# Fitting a nanobody to a charged helical patch on a clostridial TrkA-N domain

A surface that mixes charged and oily side chains poses a double problem: a binder must cover the nonpolar parts without stranding any charge away from water or a partner. The site here, on a TrkA-N domain-containing protein from Clostridium, was such a surface, mostly helical, with lysine, arginine and acidic residues beside leucines and a tyrosine. All structures and outcomes below were computed, so they are forecasts of binding and not measurements.

Target sequence: MYNAIIGTGIFTKLLIENFIESNKNIILISNKDDLEKFKNDTSIIKKSLDIKNSKLIRYEILSKNYSKTIIYTDNDMLTLMLAESLKDIDNIYAIFNSKSINKLVTSNCNCLFIDEIFKKYFNEEIL

Starting nanobody: QVQLQESGGGLVQAGGSLRLSCAASGNNFEDNDFGWYRQAPGKEREFVAAILDDDKTFYADSVKGRFTISRDNAKNTVYLQMNSLKPEDTAVYYCASDLPTYWGQGTQVTVSS

Backbone model:
């Protein structure tokens, strides 16, 4: 049973590490140029798809029936577009870089906001 | 607004073939994406196949190579050709439009061993 990570961003290597340490199978789905940065990560399956094509991504997810799908890109508008395209599918998680995108979210989602998580942790541990 | 009517279901022996039809009413047939979904007794509805407005097609891994989705823009109709049918293909088959915003009523397909 595979989990899918759609796109790449600063924390993608950390996400991969966490799945591997939890003995979970993953596939990284992104543009070819993104995947080149991961050519040495031989413990994961990589699949080249145009992630700007939300319909293509939607039917990839529907056809493969992944256990969990994590949408995380370096562009919050792209992440939002993909999340909206998948809003009717279970086990979809969207990771955004900034909480400011939340005002544009039109559906209930399993959303995470990196800046909010960091701010909350900083306040609890340092301030 | 789109209305969808499925037809072509029935009883067929394993290894046999059926062709489902989905007649669509409303404007913009050629601009819509269409899909087939199915629901077996006691199971959740699952994706079967889709055809986009540019005729690109997608299939669930379970039906790939056996099923073919197509469309006829002149007749406003979507088809699902189902070959090499298995008892596991027994389900109510639903036609759907867009993300899927519109659903048909469903047509029963029963595959006997």
């Amino acid at each position: 049973m595979y989990n899918a990570i759609i796109g790449t961003g600063i924390f993608t290597k950390l996400l991969i590490e966490n799945f591997i340490e939890s003995n979970k199978n993953i596939i990284l789905i992104s543009n070819k140029d993104d995947l080149e940065k991961f050519k040495n990560d031989t413990s994961i399956i990589k699949k080249s798809l145009d992630i700007k094509n939300s319909k293509l991504i939607r039917y990839e997810i529907l056809s493969k029936n992944y256990s969990k799908t994590i949408i995380y890109t370096d562009n919050d508008m792209l992440t939002l577009m993909l999340a909206e395209s998948l809003k009717d599918i279970d086990n979809i998680y969207a990771i955004f870089n900034s909480k400011s995108i939340n005002k544009l979210v039109t559906s209930n989602c399993n959303c995470l906001f990196i800046d909010e998580i960091f701010k909350k942790y900083f306040n609890e541990e340092i301030l | 607004q789109v209305q969808l009517q499925e037809s072509g279901g029935g009883l067929v022996q394993a290894g046999g073939s059926l062709r489902l039809s989905c007649a669509a009413s409303g404007n913009n047939f050629e601009d819509n994406d269409f899909g087939w979904y199915r629901q077996a007794p006691g199971k959740e509805r699952e994706f079967v196949a889709a055809i986009l407005d540019d005729d690109k097609t997608f299939y669930a891994d379970s039906v790939k190579g056996r099923f073919t989705i197509s469309r006829d823009n002149a007749k406003n109709t979507v088809y699902l050709q189902m070959n090499s049918l298995k008892p596991e293909d027994t389900a109510v088959y639903y036609c759907a439009s867009d993300l899927p915003t519109y659903w048909g009523q469903g047509t029963q397909v029963t595959v006997s061993s």

Residues are numbered sequentially along each chain, without an antibody numbering scheme. All swaps were in the binder, and each round was compared with the baseline, the best design up to that point.

In the starting model, binder F47, A50, L52 and F58 gathered around target Y59. Binder D33 formed a salt bridge with target K55, binder L99 lay against target R58, and binder D61 paired with target K64.

## Round 1

D53S, F58W and Y59G were predicted to weaken binding. Binder F58 had rested on target L56 and Y59, while the other two residues had made little or no contact. The variant had no reliable placement on the target, so its contacts could not be read. Tryptophan may have been too bulky, or glycine may have loosened CDR2.

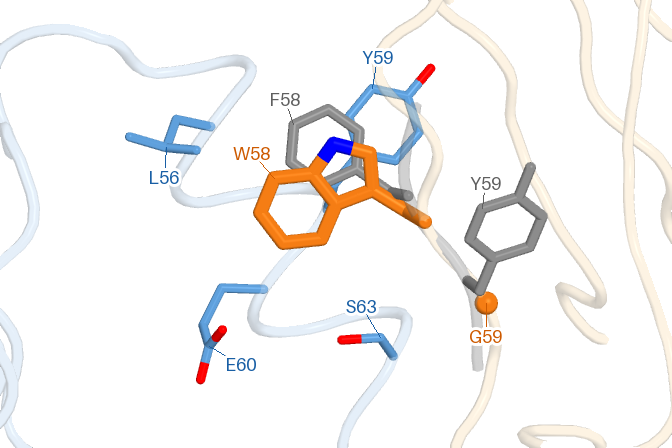
F58W and Y59G near target L56, Y59, E60 and S63, with old side chains in gray, new ones in orange and target residues in blue. Here and below, any dashes link polar atoms that lie close in one sampled model; a bond that most other predictions lack is treated as absent in the text.

## Round 2

The swaps D33W, F58T and P100W weakened predicted binding, and no dependable complex emerged. Tryptophan could not reproduce the salt bridge from binder D33 to target K55, and threonine offered less surface than F58 to target L56 and Y59. Binder P100 had only grazed target R58 and D88. The starting design remained the baseline.

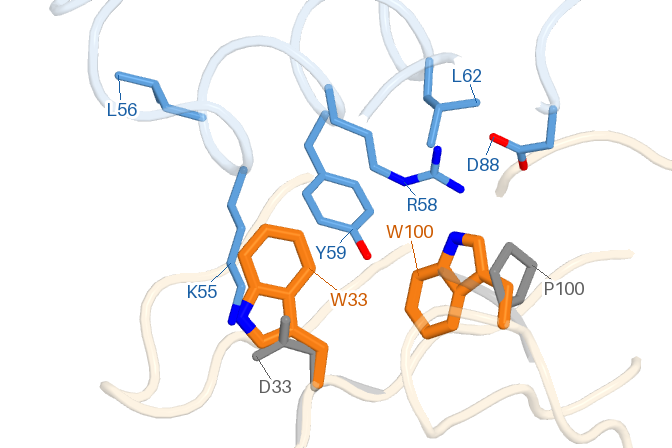
D33W and P100W, overlaid on the baseline pose, near target K55, R58, Y59 and D88.

## Round 3

D53E, L99M and P100D were predicted to strengthen binding greatly. Binder E53, one carbon longer than the aspartate, reached target K55 for a new salt bridge. Binder D100 formed another with target R58, despite lying near the like-charged target D88. Binder M99 lay against both basic residues, where leucine had met only R58.

Elsewhere, binder D33 gained a hydrogen bond to target Y59 and binder K56 met target L56, while binder D61 lost its hold on target S63 and K64. Better charge pairing probably helped, although no single swap could be credited. All three were carried into the new baseline.

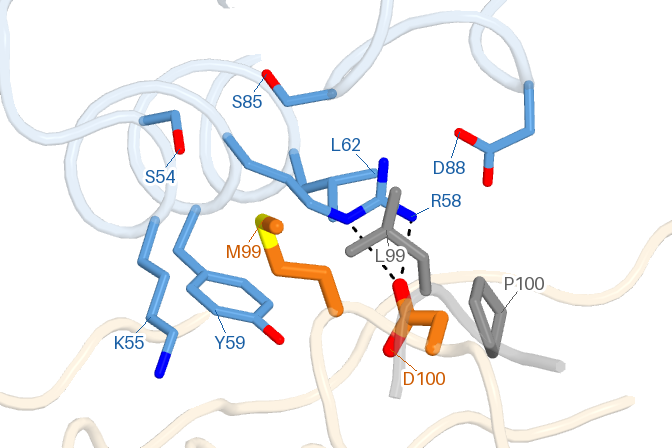
L99M and P100D beside target K55, R58, S85 and D88.

## Round 4

With D31S, A50D and D100E, predicted binding weakened sharply, and the binding geometry became uncertain. In the baseline, binder D31 had made a backbone hydrogen bond to target K55, and binder D100 had paired with target R58. Binder A50 had sat against target Y59, making A50D a plausible culprit, since a carboxylate is costly to bury beside an aromatic ring.

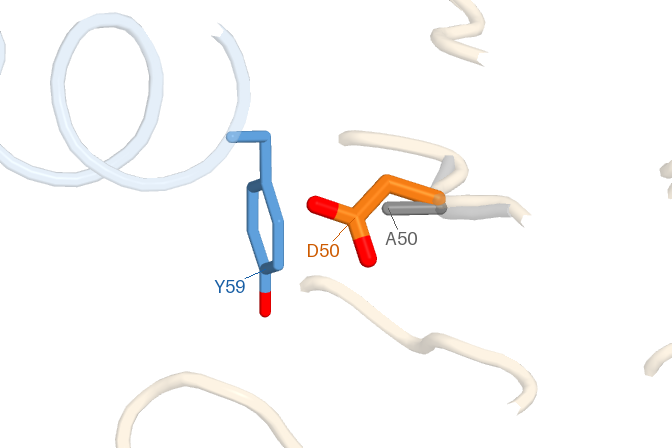
A50D, overlaid on the baseline pose, next to target Y59.

## Round 5

F58L and M99W were predicted to weaken binding markedly, leaving no trustworthy pose. Binder F58 had spanned target L56, Y59 and E60, and flexible M99 had fitted along target K55 and R58. Both replacements were hydrophobic, so shape may have been the difficulty, particularly for a rigid indole in place of methionine.

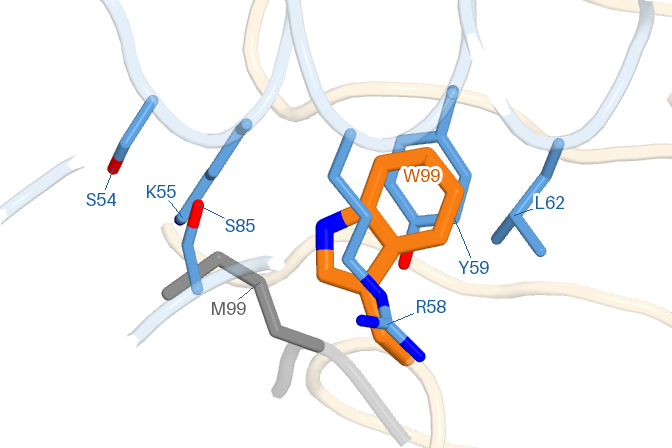
M99W, overlaid on the baseline pose, among target K55, R58, Y59 and L62.

## Round 6

A large weakening of predicted binding followed L52R, Y59L and D100G. Arginine put a positive charge where binder L52 had covered target L56 and Y59, close to target K55. Glycine removed the acid that had paired with target R58, whereas binder Y59 had only brushed target S63. With no credible complex, these effects could only be inferred.

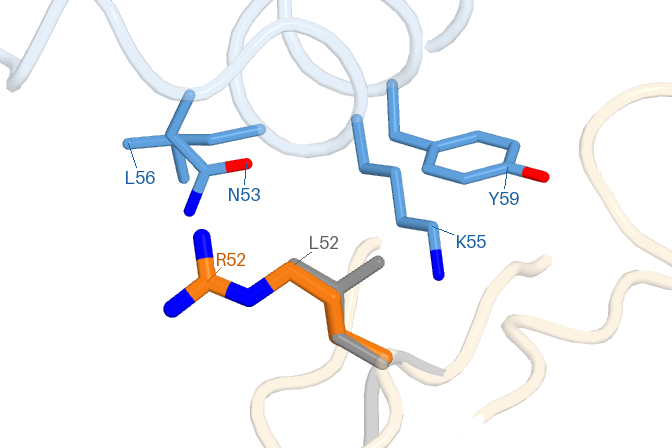
L52R, overlaid on the baseline pose, near target K55, L56 and Y59.

## Round 7

D33G and Y59A were predicted to weaken binding severely, and the nanobody had no well-defined placement. Glycine lacked the side chain with which binder D33 had bridged to target K55 and hydrogen-bonded to target Y59. That seemed the likelier cause, though binder Y59 may have supported the nanobody's own structure.

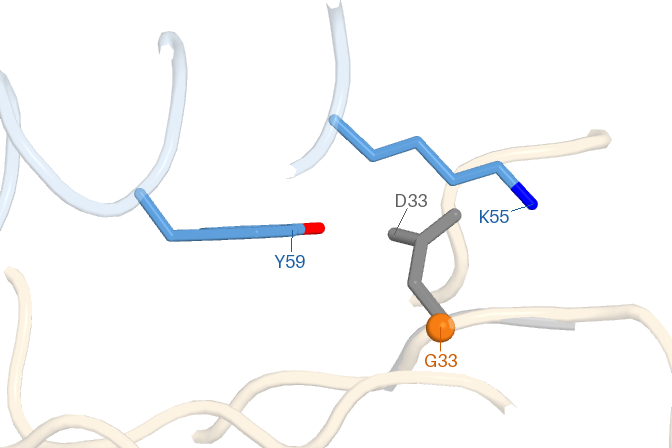
D33G, overlaid on the baseline pose, beside target K55 and Y59.

## Round 8

L52R, E53L and F58E made predicted binding much weaker. No convincing pose remained, but the baseline suggested why. Both hydrophobic residues covering target L56 and Y59 had become charged, with the new glutamate potentially near target E60. Meanwhile, leucine could not replace the salt bridge from binder E53 to target K55.

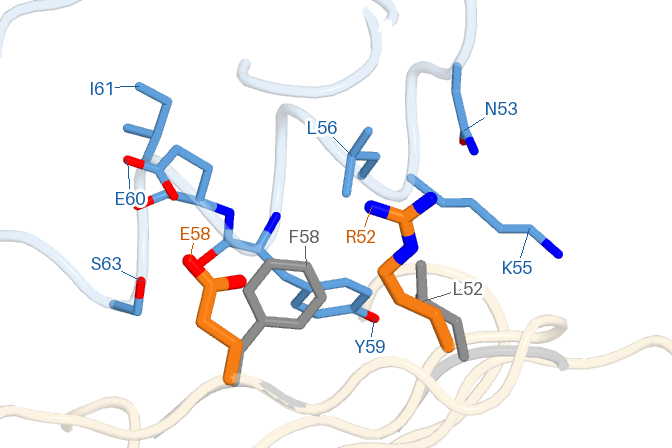
L52R and F58E, overlaid on the baseline pose, near target K55, L56, Y59 and E60.

## Round 9

For D33W, E53D and Y59H, the prediction was far weaker binding, without a settled docking position. Binder D33 and E53 had both paired with target K55. One acid was now gone and the other shortened, which probably left the lysine poorly matched. The part played by the histidine was unclear.

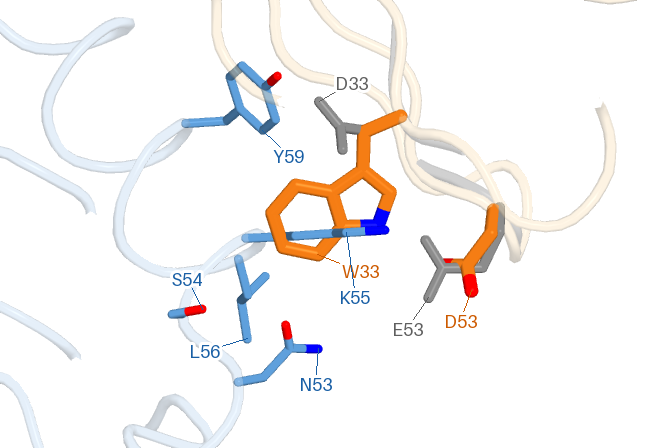
D33W and E53D, overlaid on the baseline pose, near target K55, L56 and Y59.

## Round 10

D33N, E53D and Y59H were also predicted to weaken binding greatly, again with no reliable pose. Asparagine kept roughly the size of binder D33 and could still hydrogen-bond, so tryptophan's bulk could not alone explain the previous round. Lost charge pairing with target K55 fitted both results, but so did the shared Y59H swap.

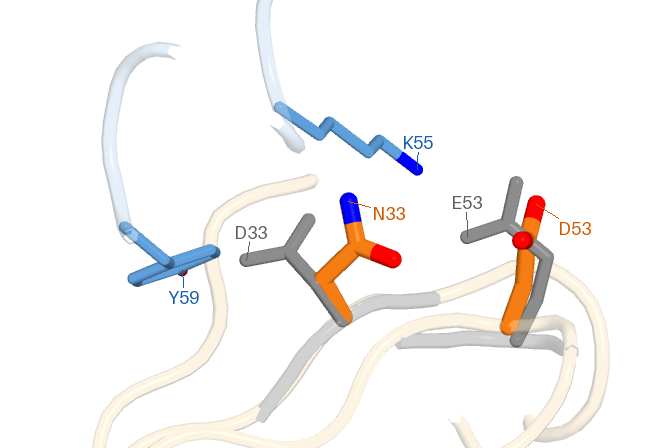
D33N and E53D, overlaid on the baseline pose, beside target K55 and Y59.

## Round 11

Predicted binding weakened steeply with A50K and L52N. Binder A50 and L52 had given target Y59 nonpolar neighbors, and L52 had also covered target L56. A long cation and a polar amide presumably suited this patch badly, although the modelled complex was too uncertain to show how.

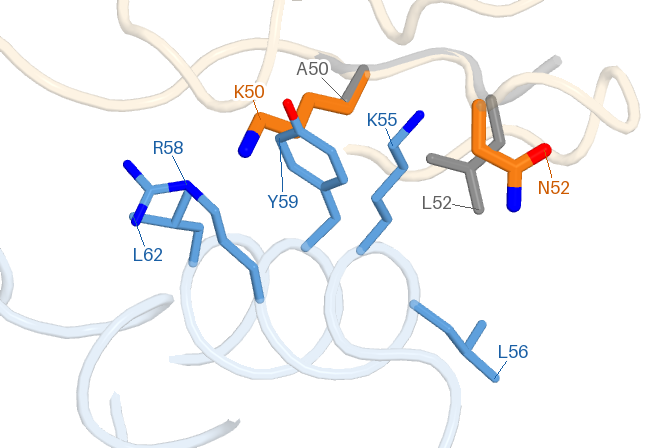
A50K and L52N, overlaid on the baseline pose, near target K55, L56, R58 and Y59.

## Round 12

L52V and D100E left predicted binding essentially unchanged. Valine still touched target L56 and Y59, glutamate still paired with target R58, and binder D61 regained its salt bridge to target K64. Binder residue 100 also no longer sat close to target D88. Since D100E was tolerated here, it was unlikely to explain round 4 alone. Neither swap was kept.

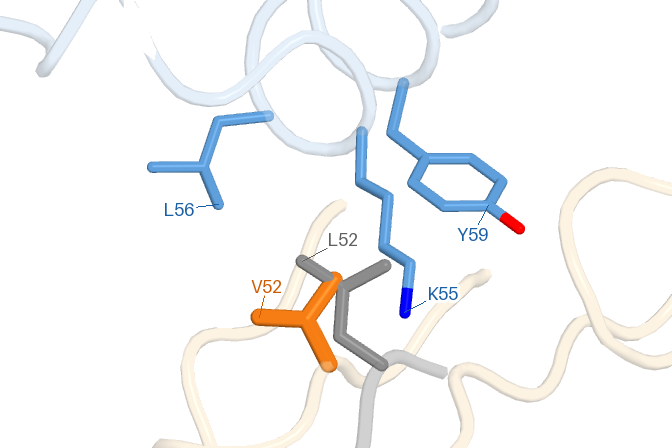
L52V against target K55, L56 and Y59.

## Round 13

K56I and T101K were predicted to strengthen binding. Binder K56 had touched target L56, but neither I56 nor K101 made a lasting contact with the target. The contacts therefore did not explain the gain. Both swaps entered the baseline.

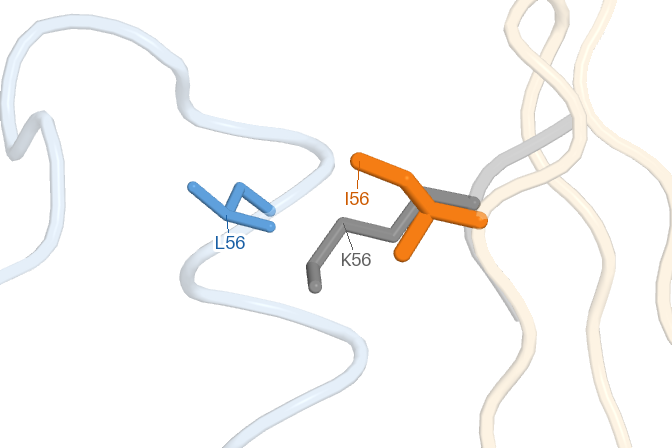
K56I shown with target L56.

## Round 14

E53D and F58N weakened predicted binding, although the complex remained interpretable. The shorter binder D53 lost the salt bridge to target K55. Binder N58 still touched target Y59 but gave up the phenylalanine's contacts with target L56 and E60. Both losses were consistent with side chains too short for their partners, and neither swap was retained.

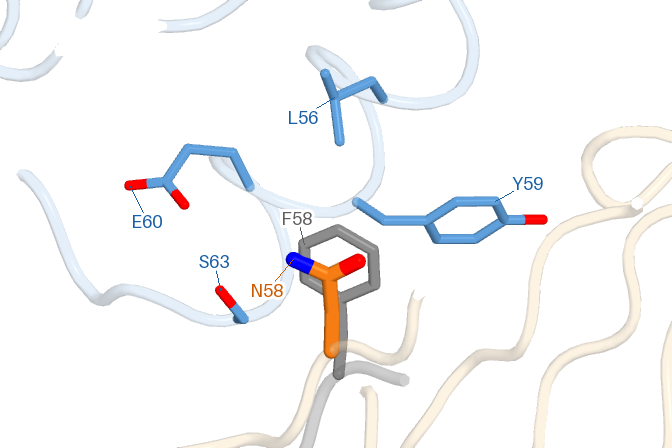
F58N near target L56, Y59, E60 and S63.

## Round 15

F58G and Y59K were predicted to weaken binding substantially, and no clear pose was found. Glycine removed the ring that had covered target L56, Y59 and E60. Binder Y59, with only its faint contact to target S63, was again replaced in a losing variant, but never by itself, so its importance stayed unresolved.

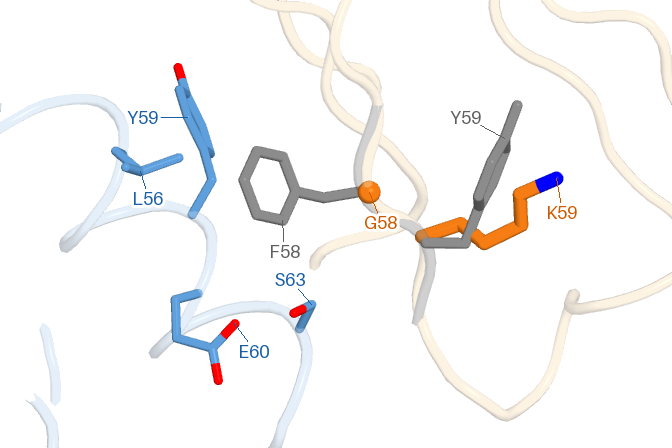
F58G and Y59K, overlaid on the baseline pose, near target L56, Y59, E60 and S63.

## Round 16

With D31W, F58I and M99Q, the model predicted weaker binding. Binder W31 only skimmed target K55, losing the backbone hydrogen bond made by D31. Binder I58 kept contact with target L56 and Y59 but not E60. Binder Q99 still lay along target K55 and R58 and added a hydrogen bond to target S85, which was not enough to put the variant ahead.

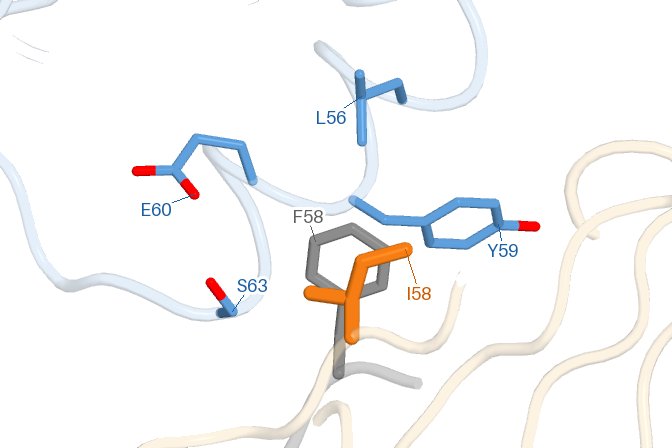
F58I beside target L56, Y59, E60 and S63.

## Round 17

D31T, L52I and F58I were predicted to strengthen binding, and all were carried forward. Binder I52 kept the leucine's contacts with target L56 and Y59 and also met target K55, perhaps a closer fit. Binder I58 again covered target L56 and Y59, while T31 had no persistent target contact.

This variant shared F58I and the loss of the D31 hydrogen bond with round 16. That earlier setback therefore more likely involved the tryptophan or the glutamine.

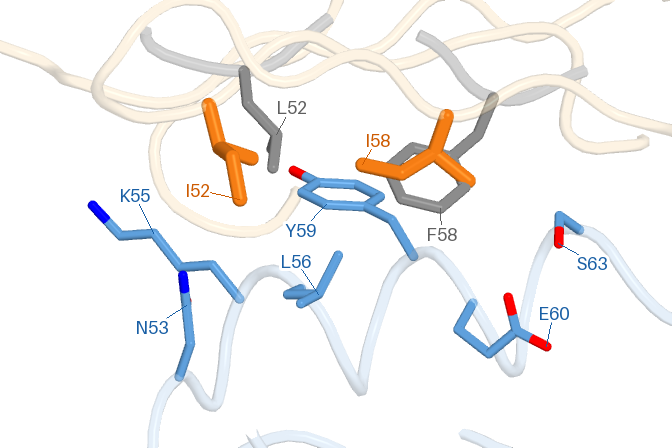
F58I and L52I against target K55, L56, Y59 and E60.

## Round 18

A50P, I52A and I58L greatly weakened predicted binding, leaving the pose in doubt. All three binder positions had touched target Y59. Proline may have distorted the strand, alanine offered less surface to target K55 and L56, and leucine moved the branch point of the side chain. None of these swaps was kept.

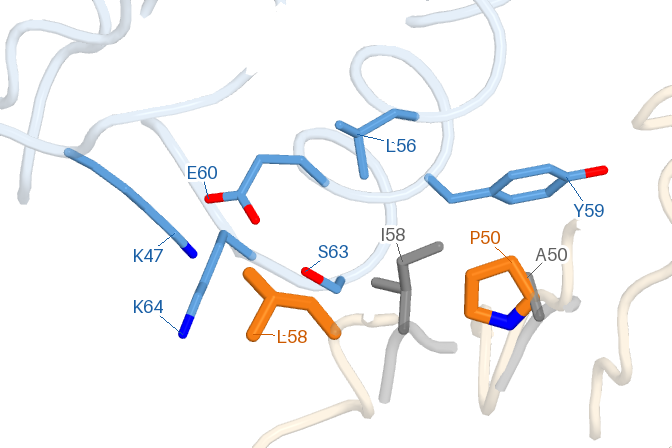
I58L and A50P, overlaid on the baseline pose, near target L56, Y59, E60 and S63.

## The final design and what this target wants

The best design came from round 17 and carried D31T, L52I, D53E, K56I, F58I, L99M, P100D and T101K. It had a confidently modelled interface and was predicted to bind far more strongly than the start.

Final sequence: QVQLQESGGGLVQAGGSLRLSCAASGNNFETNDFGWYRQAPGKEREFVAAIIEDDITIYADSVKGRFTISRDNAKNTVYLQMNSLKPEDTAVYYCASDMDKYWGQGTQVTVSS

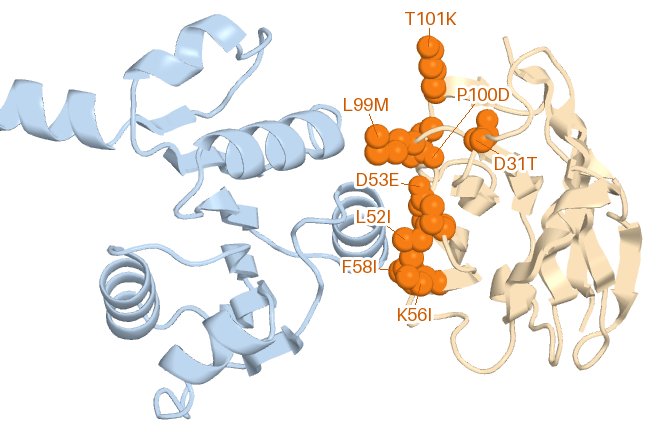
The whole final complex, with the target in pale blue, the binder in pale orange and side chains that differ from the start as orange spheres.

The predictions favored acids facing the target's basic residues. Binder D33 and E53 paired with target K55, with glutamate supplying the reach that aspartate lacked at 53. Either acid at binder 100 could pair with target R58, and slender M99 lay against both target residues. At the edge, binder D61 paired with target K64.

Around target Y59 and L56, the predictions favored a fitted nonpolar surface from binder F47, a small A50, and I52 and I58. Leucine or valine also served at binder 52, as did phenylalanine at 58. Hydrophobicity alone seemed insufficient, since variants with leucine or tryptophan at 58 lost ground.

Because swaps always came in groups, these preferences remained inferences. The predictions argued against replacing binder D33, putting charged or polar groups at binder 50, 52 or 58, and crowding binder 99 with a bulky ring. They also favored leaving binder Y59 alone, since every variant that changed it fared worse, however little it touched the target.